# Sequence variants of a minibinder against a DUF2384 domain-containing protein

The target is a DUF2384 domain-containing protein.

Target sequence: MHFDTFTPAQRILRDAADARQTLAEQWLTAAQVSQRLGSHAPNGGRRLVSQLRRAGKLLGVYVTNPSPSYRYPTWQFLPSGQPVDHLAEILAVLREFGPFEHEPSGLRRSTYWGEVEWFLSPHAMLDGGTPSKMLASDPSRVLNAACVEFQGES

Starting binder sequence: SLASFLNGFAMKEKFERAYEAMPESEKTAELKELYVLMKEEIRKERESLERFKASGDDKNDGAA

This is the structural model for those sequences.
Amino acid sequence: MHFDTFTPAQRILRDAADARQTLAEQWLTAAQVSQRLGSHAPNGGRRLVSQLRRAGKLLGVYVTNPSPSYRYPTWQFLPSGQPVDHLAEILAVLREFGPFEHEPSGLRRSTYWGEVEWFLSPHAMLDGGTPSKMLASDPSRVLNAACVEFQGES
Amino acid sequence: SLASFLNGFAMKEKFERAYEAMPESEKTAELKELYVLMKEEIRKERESLERFKASGDDKNDGAA
């Protein structure tokens, strides 16, 4: 038996961190992404995957457990292993015009958790579905939803 | 609900802004504690990522 001595505020933050860890554990390492992309490069292809992420062509979230690295949500990939169509365009909209561009200076995009949260949240322009669930089947619609929301057109 | 509002990391920074705009009479002790803890968590996360990038490990996705 253990006693929870955390305040309500501390529990809220711990629960949020646990939820992120649970999600990240389901997602791909750079080596796994490289294998899906068909790479046979030395070091397991992690350099290529990092290049794609840094170029805005893949979405990876920063994690520290078990060690500092990135995890890649699975729903950005087609069964072929390639990223969904328009992924880079959607990520560019989020990077250039997303909440961090239109919010007070405290917001952080550098870990990419803000973007992931957008992909996981219900969206009115997607009939209450989430961008992550629609991304593979209708990436153009997801792109339009991002443009309307973040470019100040809505 | 409050729990739903406060669970996302994107919502942390929206909470920070909303809290700062809130009348002092509405700033309960629980909300104030959450504000302080969230600001510290954001700061620590920024520092961790900056160290990771400065080490060069970001280019290899944290080479294991």

All structures, and the direction of every change in binding, are computed predictions untested by experiment.

## Round 1: p.Asp58Lys

The binder loop mutation p.Asp58Lys has a negative predicted effect. Asp58 forms salt bridges with target Arg53 and Arg54 and hydrogen bonds with Ser50, Arg53 and Tyr70, whereas lysine only grazes Arg54. This basic patch probably needs an acidic partner. The starting design remains the template, the best design so far.

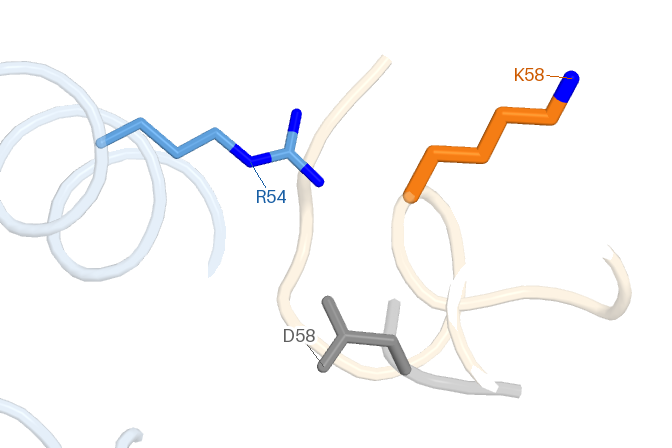
The p.Asp58Lys site beside target Arg54, with the old side chain gray, the new one orange and the target blue. These views use one predicted model apiece and draw its polar contacts as dashes; the discussion ignores those that don't recur across predictions.

## Round 2: p.Glu30Leu

For p.Glu30Leu, in helix 3, the predicted effect is positive. Glutamate scarcely reaches target Pro8 and Ala9, but leucine rests against both, plausibly a better match for their nonpolar surfaces. The binder also shifts, bringing its Phe9 against target Ala16. Leu30 enters the template.

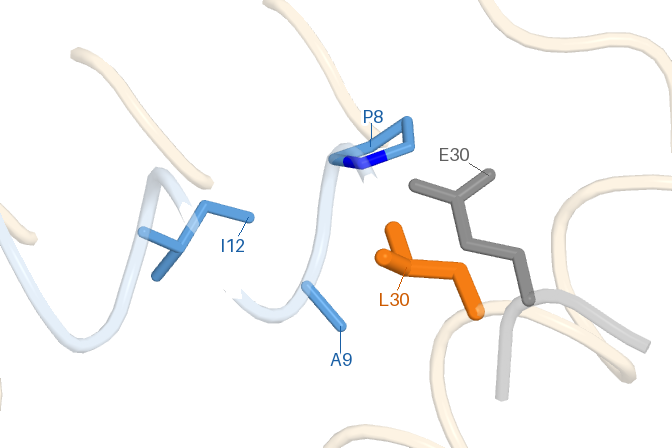
The p.Glu30Leu site with target Pro8, Ala9 and Ile12.

## Round 3: p.Asn7Arg and p.Phe9Tyr

Pairing p.Asn7Arg in helix 1 with p.Phe9Tyr in helix 2 is predicted to be neutral. Arginine makes fuller contact with target Glu117 than asparagine does, while tyrosine keeps target Arg20 but loses Ala16. Gain and loss may cancel, and neither mutation is kept.

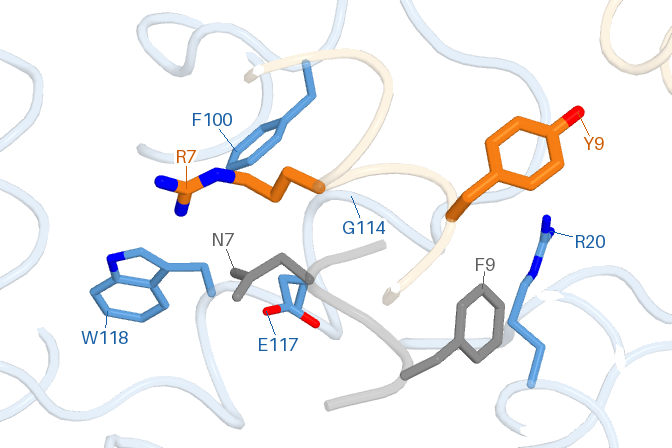
Mutations p.Asn7Arg and p.Phe9Tyr with target Arg20, Phe100, Glu117 and Trp118.

## Round 4: p.Ala3Ser and p.Met11Arg

Together, p.Ala3Ser in helix 1 and p.Met11Arg in helix 2 have a neutral predicted effect. Position 3 has no lasting target contact in either form. Position 11 trades a glancing contact with target Ala16 for packing against Ala19, which offers arginine no complementary charge. The template stands.

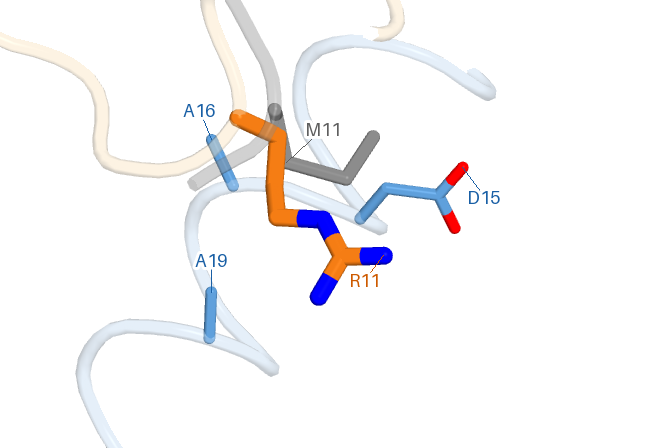
The p.Met11Arg site with target Asp15, Ala16 and Ala19.

## Round 5: p.Phe9Lys

Predicted binding is essentially unchanged by p.Phe9Lys in helix 2. The aromatic ring lies against target Ala16 and Arg20, and lysine lies against Ser121 instead. The exchange appears even and is not carried forward.

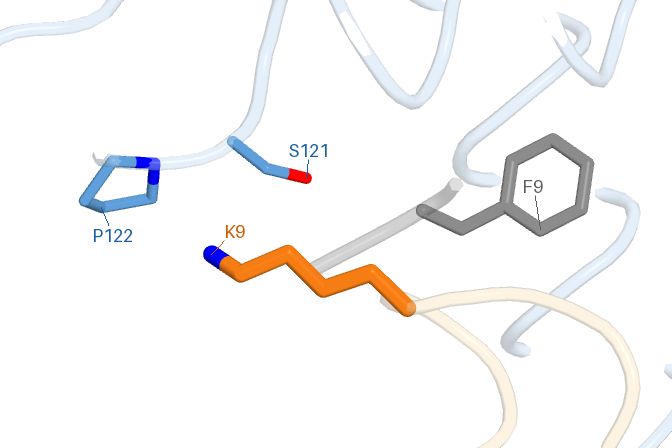
The p.Phe9Lys site with target Ser121 and Pro122.

## Round 6: p.Asn60Tyr

The predicted effect of the loop mutation p.Asn60Tyr is neutral. Asparagine brushes target Arg46, Arg47 and Ser50, while tyrosine packs against Arg47 and makes a backbone hydrogen bond with Arg46. The contacts do not explain why this brings no benefit, and the template keeps Asn60.

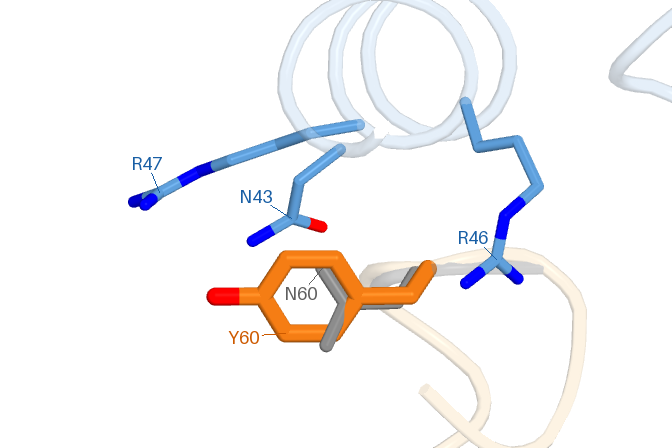
The p.Asn60Tyr site with target Asn43, Arg46 and Arg47.

## Round 7: p.Ser4Lys

In helix 1, p.Ser4Lys is neutral in the prediction. Neither side chain engages the target consistently, so the added charge probably has little to act on. Binder Phe9 loses its contact with target Ala16 at no evident cost. Ser4 stays.

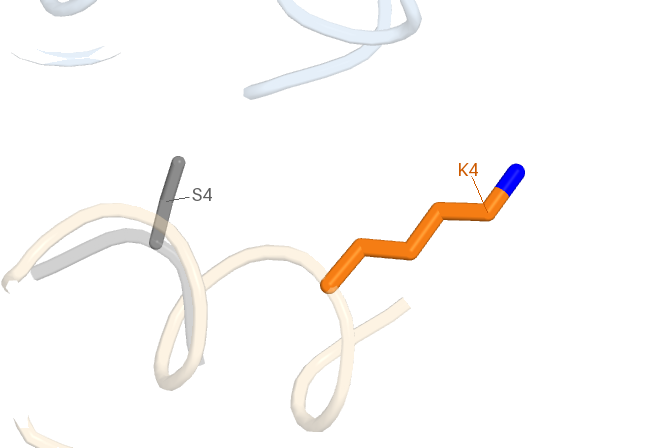
The p.Ser4Lys site, with no target residue near enough to draw.

## Round 8: p.Lys14Ala

Shortening a helix 2 side chain through p.Lys14Ala has a positive predicted effect. Lysine has no stable partner, whereas alanine lightly meets target Ile12 and Asp15. Binder Ala18 also settles against Ile12, although binder Phe9 leaves target Ala16. A small, helix-favoring residue may let the two helices sit closer. Ala14 joins the template.

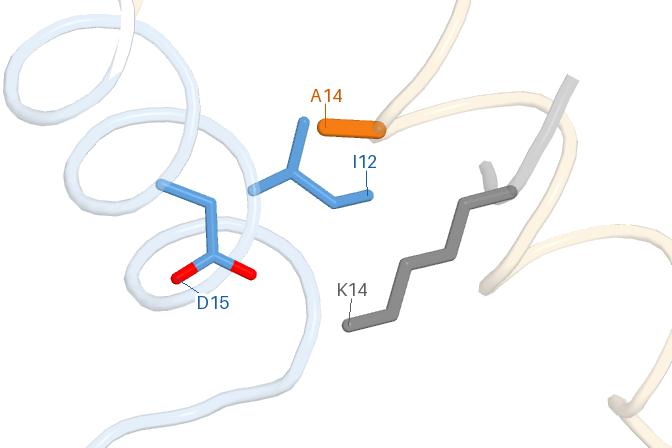
The p.Lys14Ala site with target Ile12 and Asp15.

## Round 9: p.Asn7Ala and p.Phe9Lys

With p.Asn7Ala in helix 1 and p.Phe9Lys in helix 2, the predicted effect is positive. Position 7 gives up a backbone hydrogen bond to target Arg20 and only skims Arg108. Lys9 preserves the packing and backbone hydrogen bond with target Glu117 and adds contact with Leu120. Binder Ala10 gains its own backbone bond to Glu117, while binder Ala14 and Met38 meet target Ala16 and Leu13, respectively.

Helix 2 seems better seated, and both mutations are kept. Lys9 alone is neutral in round 5, but on a different template, so neither mutation can be credited separately.

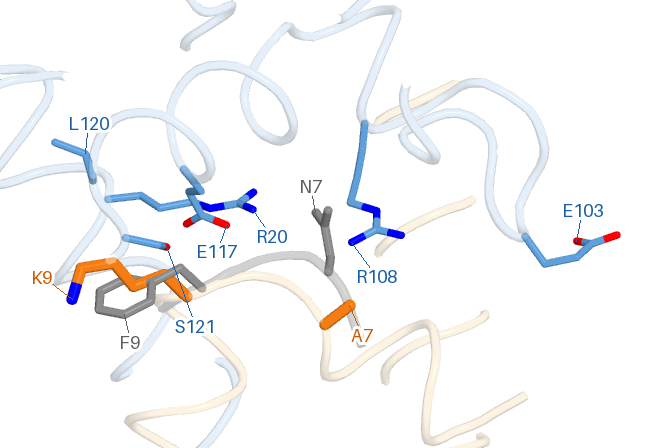
Mutations p.Asn7Ala and p.Phe9Lys with target Arg20, Arg108, Glu117 and Leu120.

## Round 10: p.Ser4Thr

A neutral predicted effect follows p.Ser4Thr in helix 1. Serine's faint contacts with target His102, Glu103 and Arg108 give way to a faint one with Glu101, suggesting a peripheral position. Binder Glu41 gains target Leu13, while binder Ile42 and Glu45 lose target Leu107. The template is unchanged.

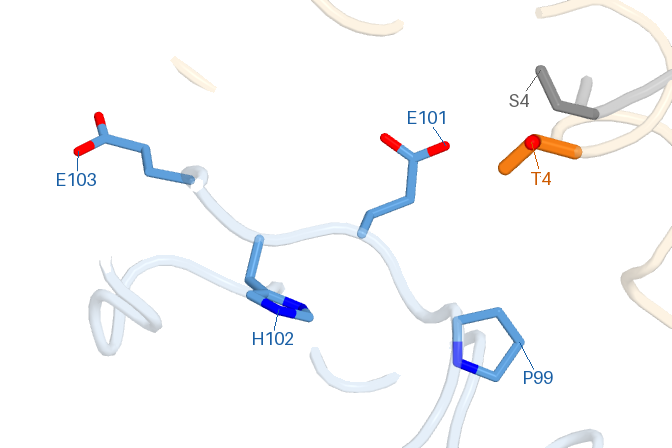
The p.Ser4Thr site with target Pro99, Glu101, His102 and Glu103.

## Round 11: p.Arg17His and p.Glu45Leu

Combining p.Arg17His in helix 2 with p.Glu45Leu in helix 3 has a negative predicted effect. Histidine loses arginine's slight contact with target Asp15, while leucine keeps target Leu107 and adds Tyr62. Elsewhere, binder Phe52 gains target Ser69, but binder Met38 and Asp58 lose their packing against target Leu13 and Tyr70. Removing either charge could be responsible, and both mutations are dropped.

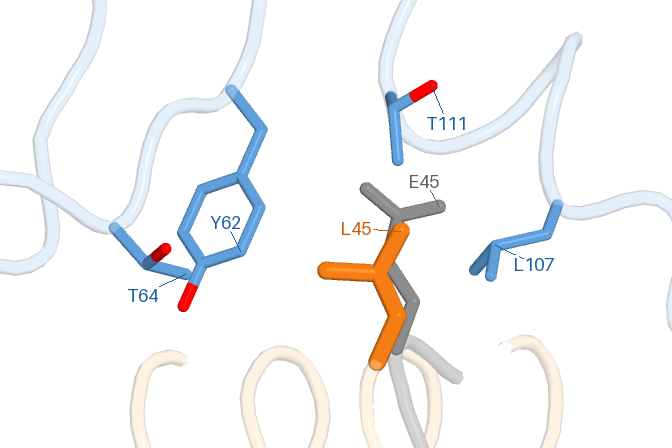
The p.Glu45Leu site with target Tyr62, Thr64, Leu107 and Thr111.

## Round 12: p.Ser4Ala and p.Arg46Glu

The prediction for p.Ser4Ala in helix 1 with p.Arg46Glu in helix 3 is neutral. Position 4 loses its faint contacts. Glu46 forms a salt bridge with target Arg108, where arginine only skirts the same loop. This gain may be offset as binder Ile42 leaves target Pro104 and Leu107, and binder Glu45 also leaves Leu107. Neither mutation is retained.

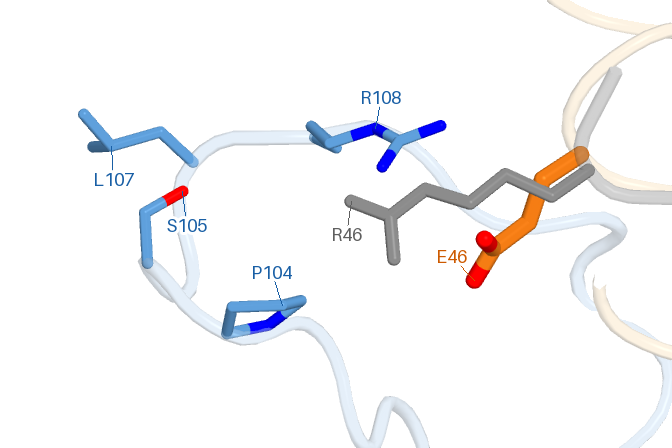
The p.Arg46Glu site with target Pro104, Ser105, Leu107 and Arg108.

## Round 13: p.Lys9Phe and p.Ala10Pro

The adjacent helix 2 mutations p.Lys9Phe and p.Ala10Pro have a negative predicted effect. Both positions lose their backbone hydrogen bonds to target Glu117, and Phe9 moves to target Ile12 and Leu13. Binder Met11 picks up a bond to Glu117, but binder Ala14 comes away from target Ile12 and Ala16. The helix appears to be seated less favorably, and the template is left as it is.

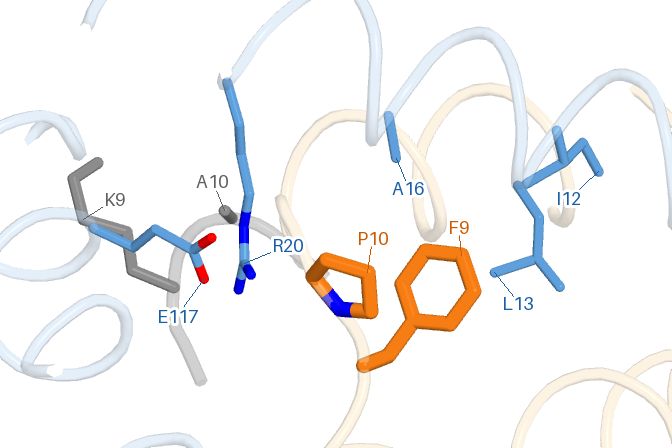
Mutations p.Lys9Phe and p.Ala10Pro with target Ile12, Leu13, Ala16, Arg20 and Glu117.

## Round 14: p.Ala18Val and p.Ile42Lys

When p.Ala18Val in helix 2 accompanies p.Ile42Lys in helix 3, the predicted effect is positive. Valine keeps target Ile12 and extends to Pro8. Position 42 exchanges packing against target Pro104 and Leu107 for a salt bridge with Glu101. Among other shifts, binder Glu41 replaces Met11 against target Leu13, and binder Leu49 reaches target Arg109. Fuller nonpolar packing, the new charge pair or both may contribute, and the template takes both mutations.

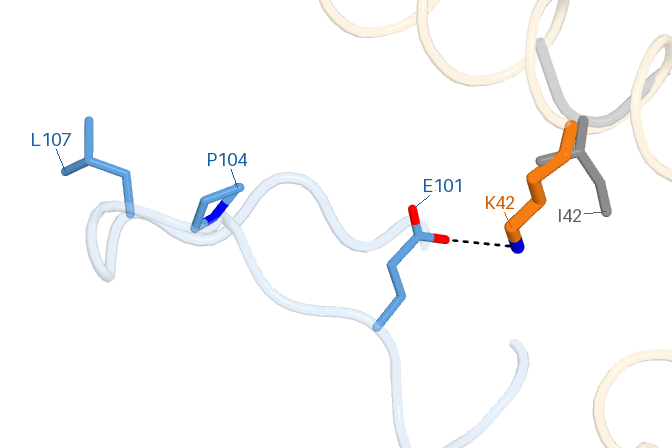
The p.Ile42Lys site with target Glu101, Pro104 and Leu107.

## Round 15: p.Glu50Leu

In helix 3, p.Glu50Leu has a neutral predicted effect. A salt bridge with target Arg109 becomes simple packing, while binder Arg46 gains a salt bridge with target Glu103 that may compensate. Glu50 remains in the template.

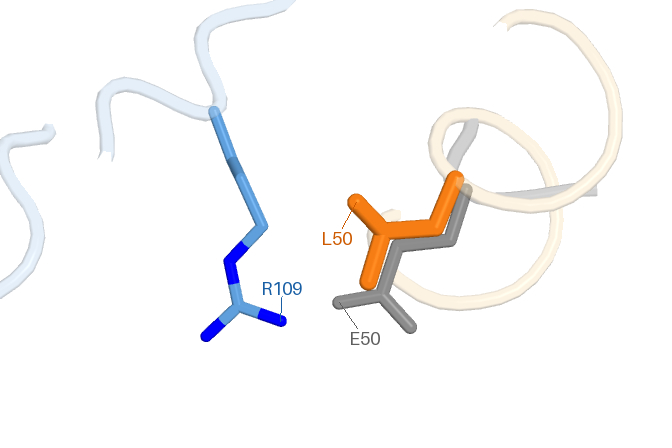
The p.Glu50Leu site with target Arg109.

## Round 16: p.Ala10Pro

On its own, p.Ala10Pro in helix 2 has a strongly negative predicted effect. Alanine sits against target Ala16 and Arg20 and bonds through its backbone to Glu117. Proline lies against Ala19 and Glu117 without that bond. Binder Lys9 also loses its packing with target Glu117 and Leu120, and binder Met11 moves from target Ile12 to Leu13. Proline lacks an amide hydrogen and constrains the backbone, which probably explains the penalty. Ala10 stays.

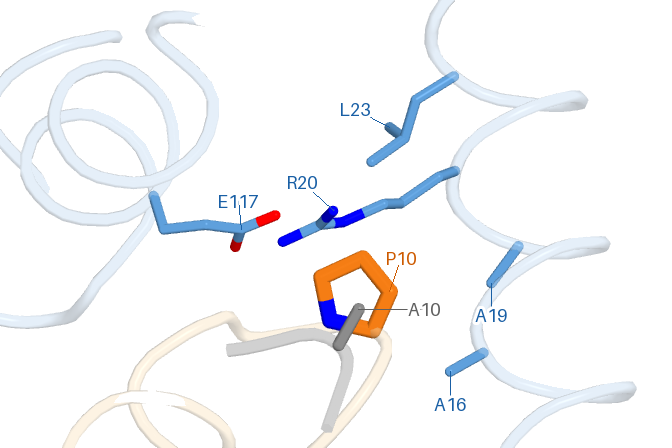
The p.Ala10Pro site with target Ala16, Ala19, Arg20 and Glu117.

## Round 17: p.Lys9Phe and p.Ala10Pro

Applied to the current template, p.Lys9Phe and p.Ala10Pro give a negative predicted effect. Phe9 keeps the backbone bond to target Glu117 but loses lysine's packing, and Pro10 again lacks its own bond. Binder Ala14 leaves target Asp15 and Ala16, and binder Val18 leaves target Pro8. The penalty is smaller than for proline alone, perhaps helped by a new salt bridge between binder Glu45 and target Arg20. The pair is discarded.

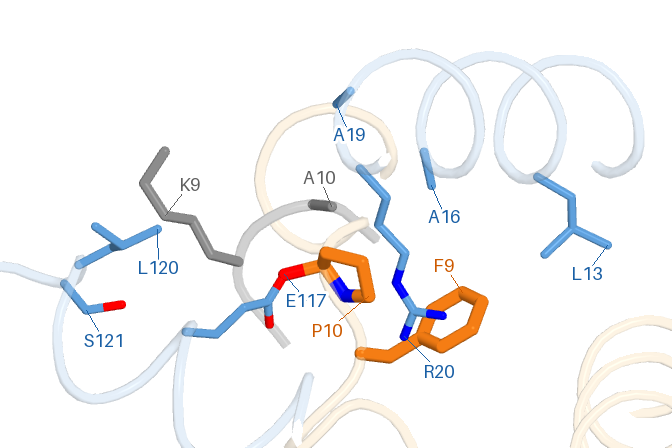
Mutations p.Lys9Phe and p.Ala10Pro with target Ala16, Arg20, Glu117 and Leu120.

## Round 18: p.Lys42Arg and p.Glu50Gly

The joint predicted effect of p.Lys42Arg and p.Glu50Gly, both in helix 3, is neutral. Arginine maintains the salt bridge with target Glu101 and adds packing there, while glycine forfeits the bridge with target Arg109. Binder Asp58 regains packing against target Tyr70. As in round 15, the charge at position 50 seems dispensable. Neither mutation is adopted.

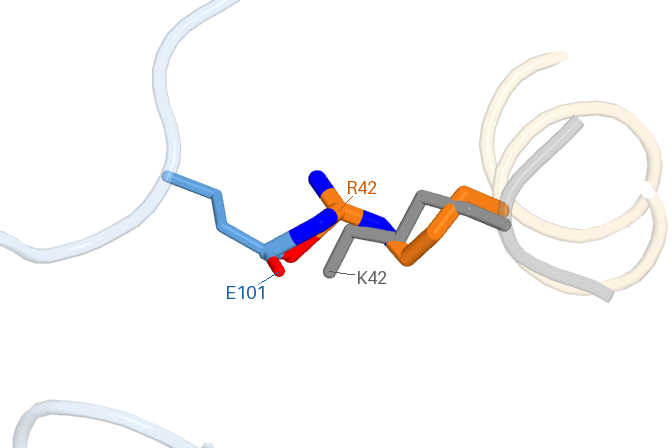
The p.Lys42Arg site with target Glu101.

## The final design and the target's preferences

The best design is the template from round 14, carrying p.Asn7Ala, p.Phe9Lys, p.Lys14Ala, p.Ala18Val, p.Glu30Leu and p.Ile42Lys. Its predicted binding is far better than that of the starting design, and its interface is modelled with confidence.

Final binder sequence: SLASFLAGKAMKEAFERVYEAMPESEKTALLKELYVLMKEEKRKERESLERFKASGDDKNDGAA

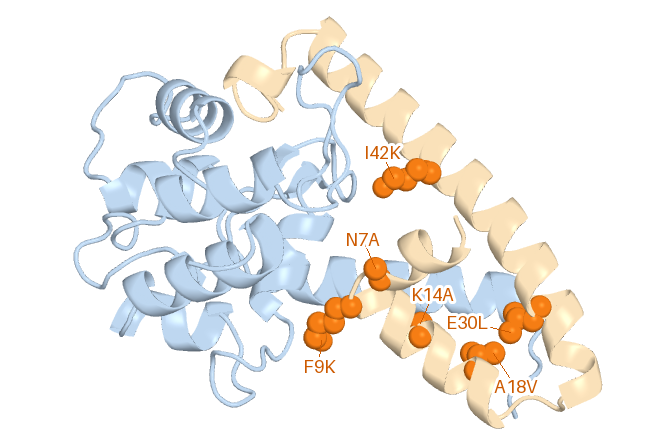
The final complex, with the target pale blue, the binder pale orange and side chains that differ from the start as orange spheres.

The predictions favor nonpolar cover for the target helix bearing Pro8, Ala9, Ile12, Leu13 and Ala16. Binder Met11, Phe15, Val18, Leu30, Leu34, Leu37 and Met38 supply it, with small alanines at positions 10 and 14. The backbone at binder positions 9 and 10 is best left able to bond with target Glu117. Farther along, binder Ser48 hydrogen-bonds to target Tyr62, which the hydrophobic Leu49 and Phe52 of the binder also cover.

Around this packing, the predictions favor complementary charges: acidic binder Asp58 and Asp61 at the target's Arg53 and Arg54 patch, and probably lysine or arginine at binder position 42, facing target Glu101. Binder positions 3, 4, 50 and 60 tolerate the substitutions tried. The changes predicted to weaken binding, and so best avoided, are lysine at 58, a return to lysine at 14 or glutamate at 30, the joint replacement of Arg17 and Glu45 by histidine and leucine, and above all proline at 10.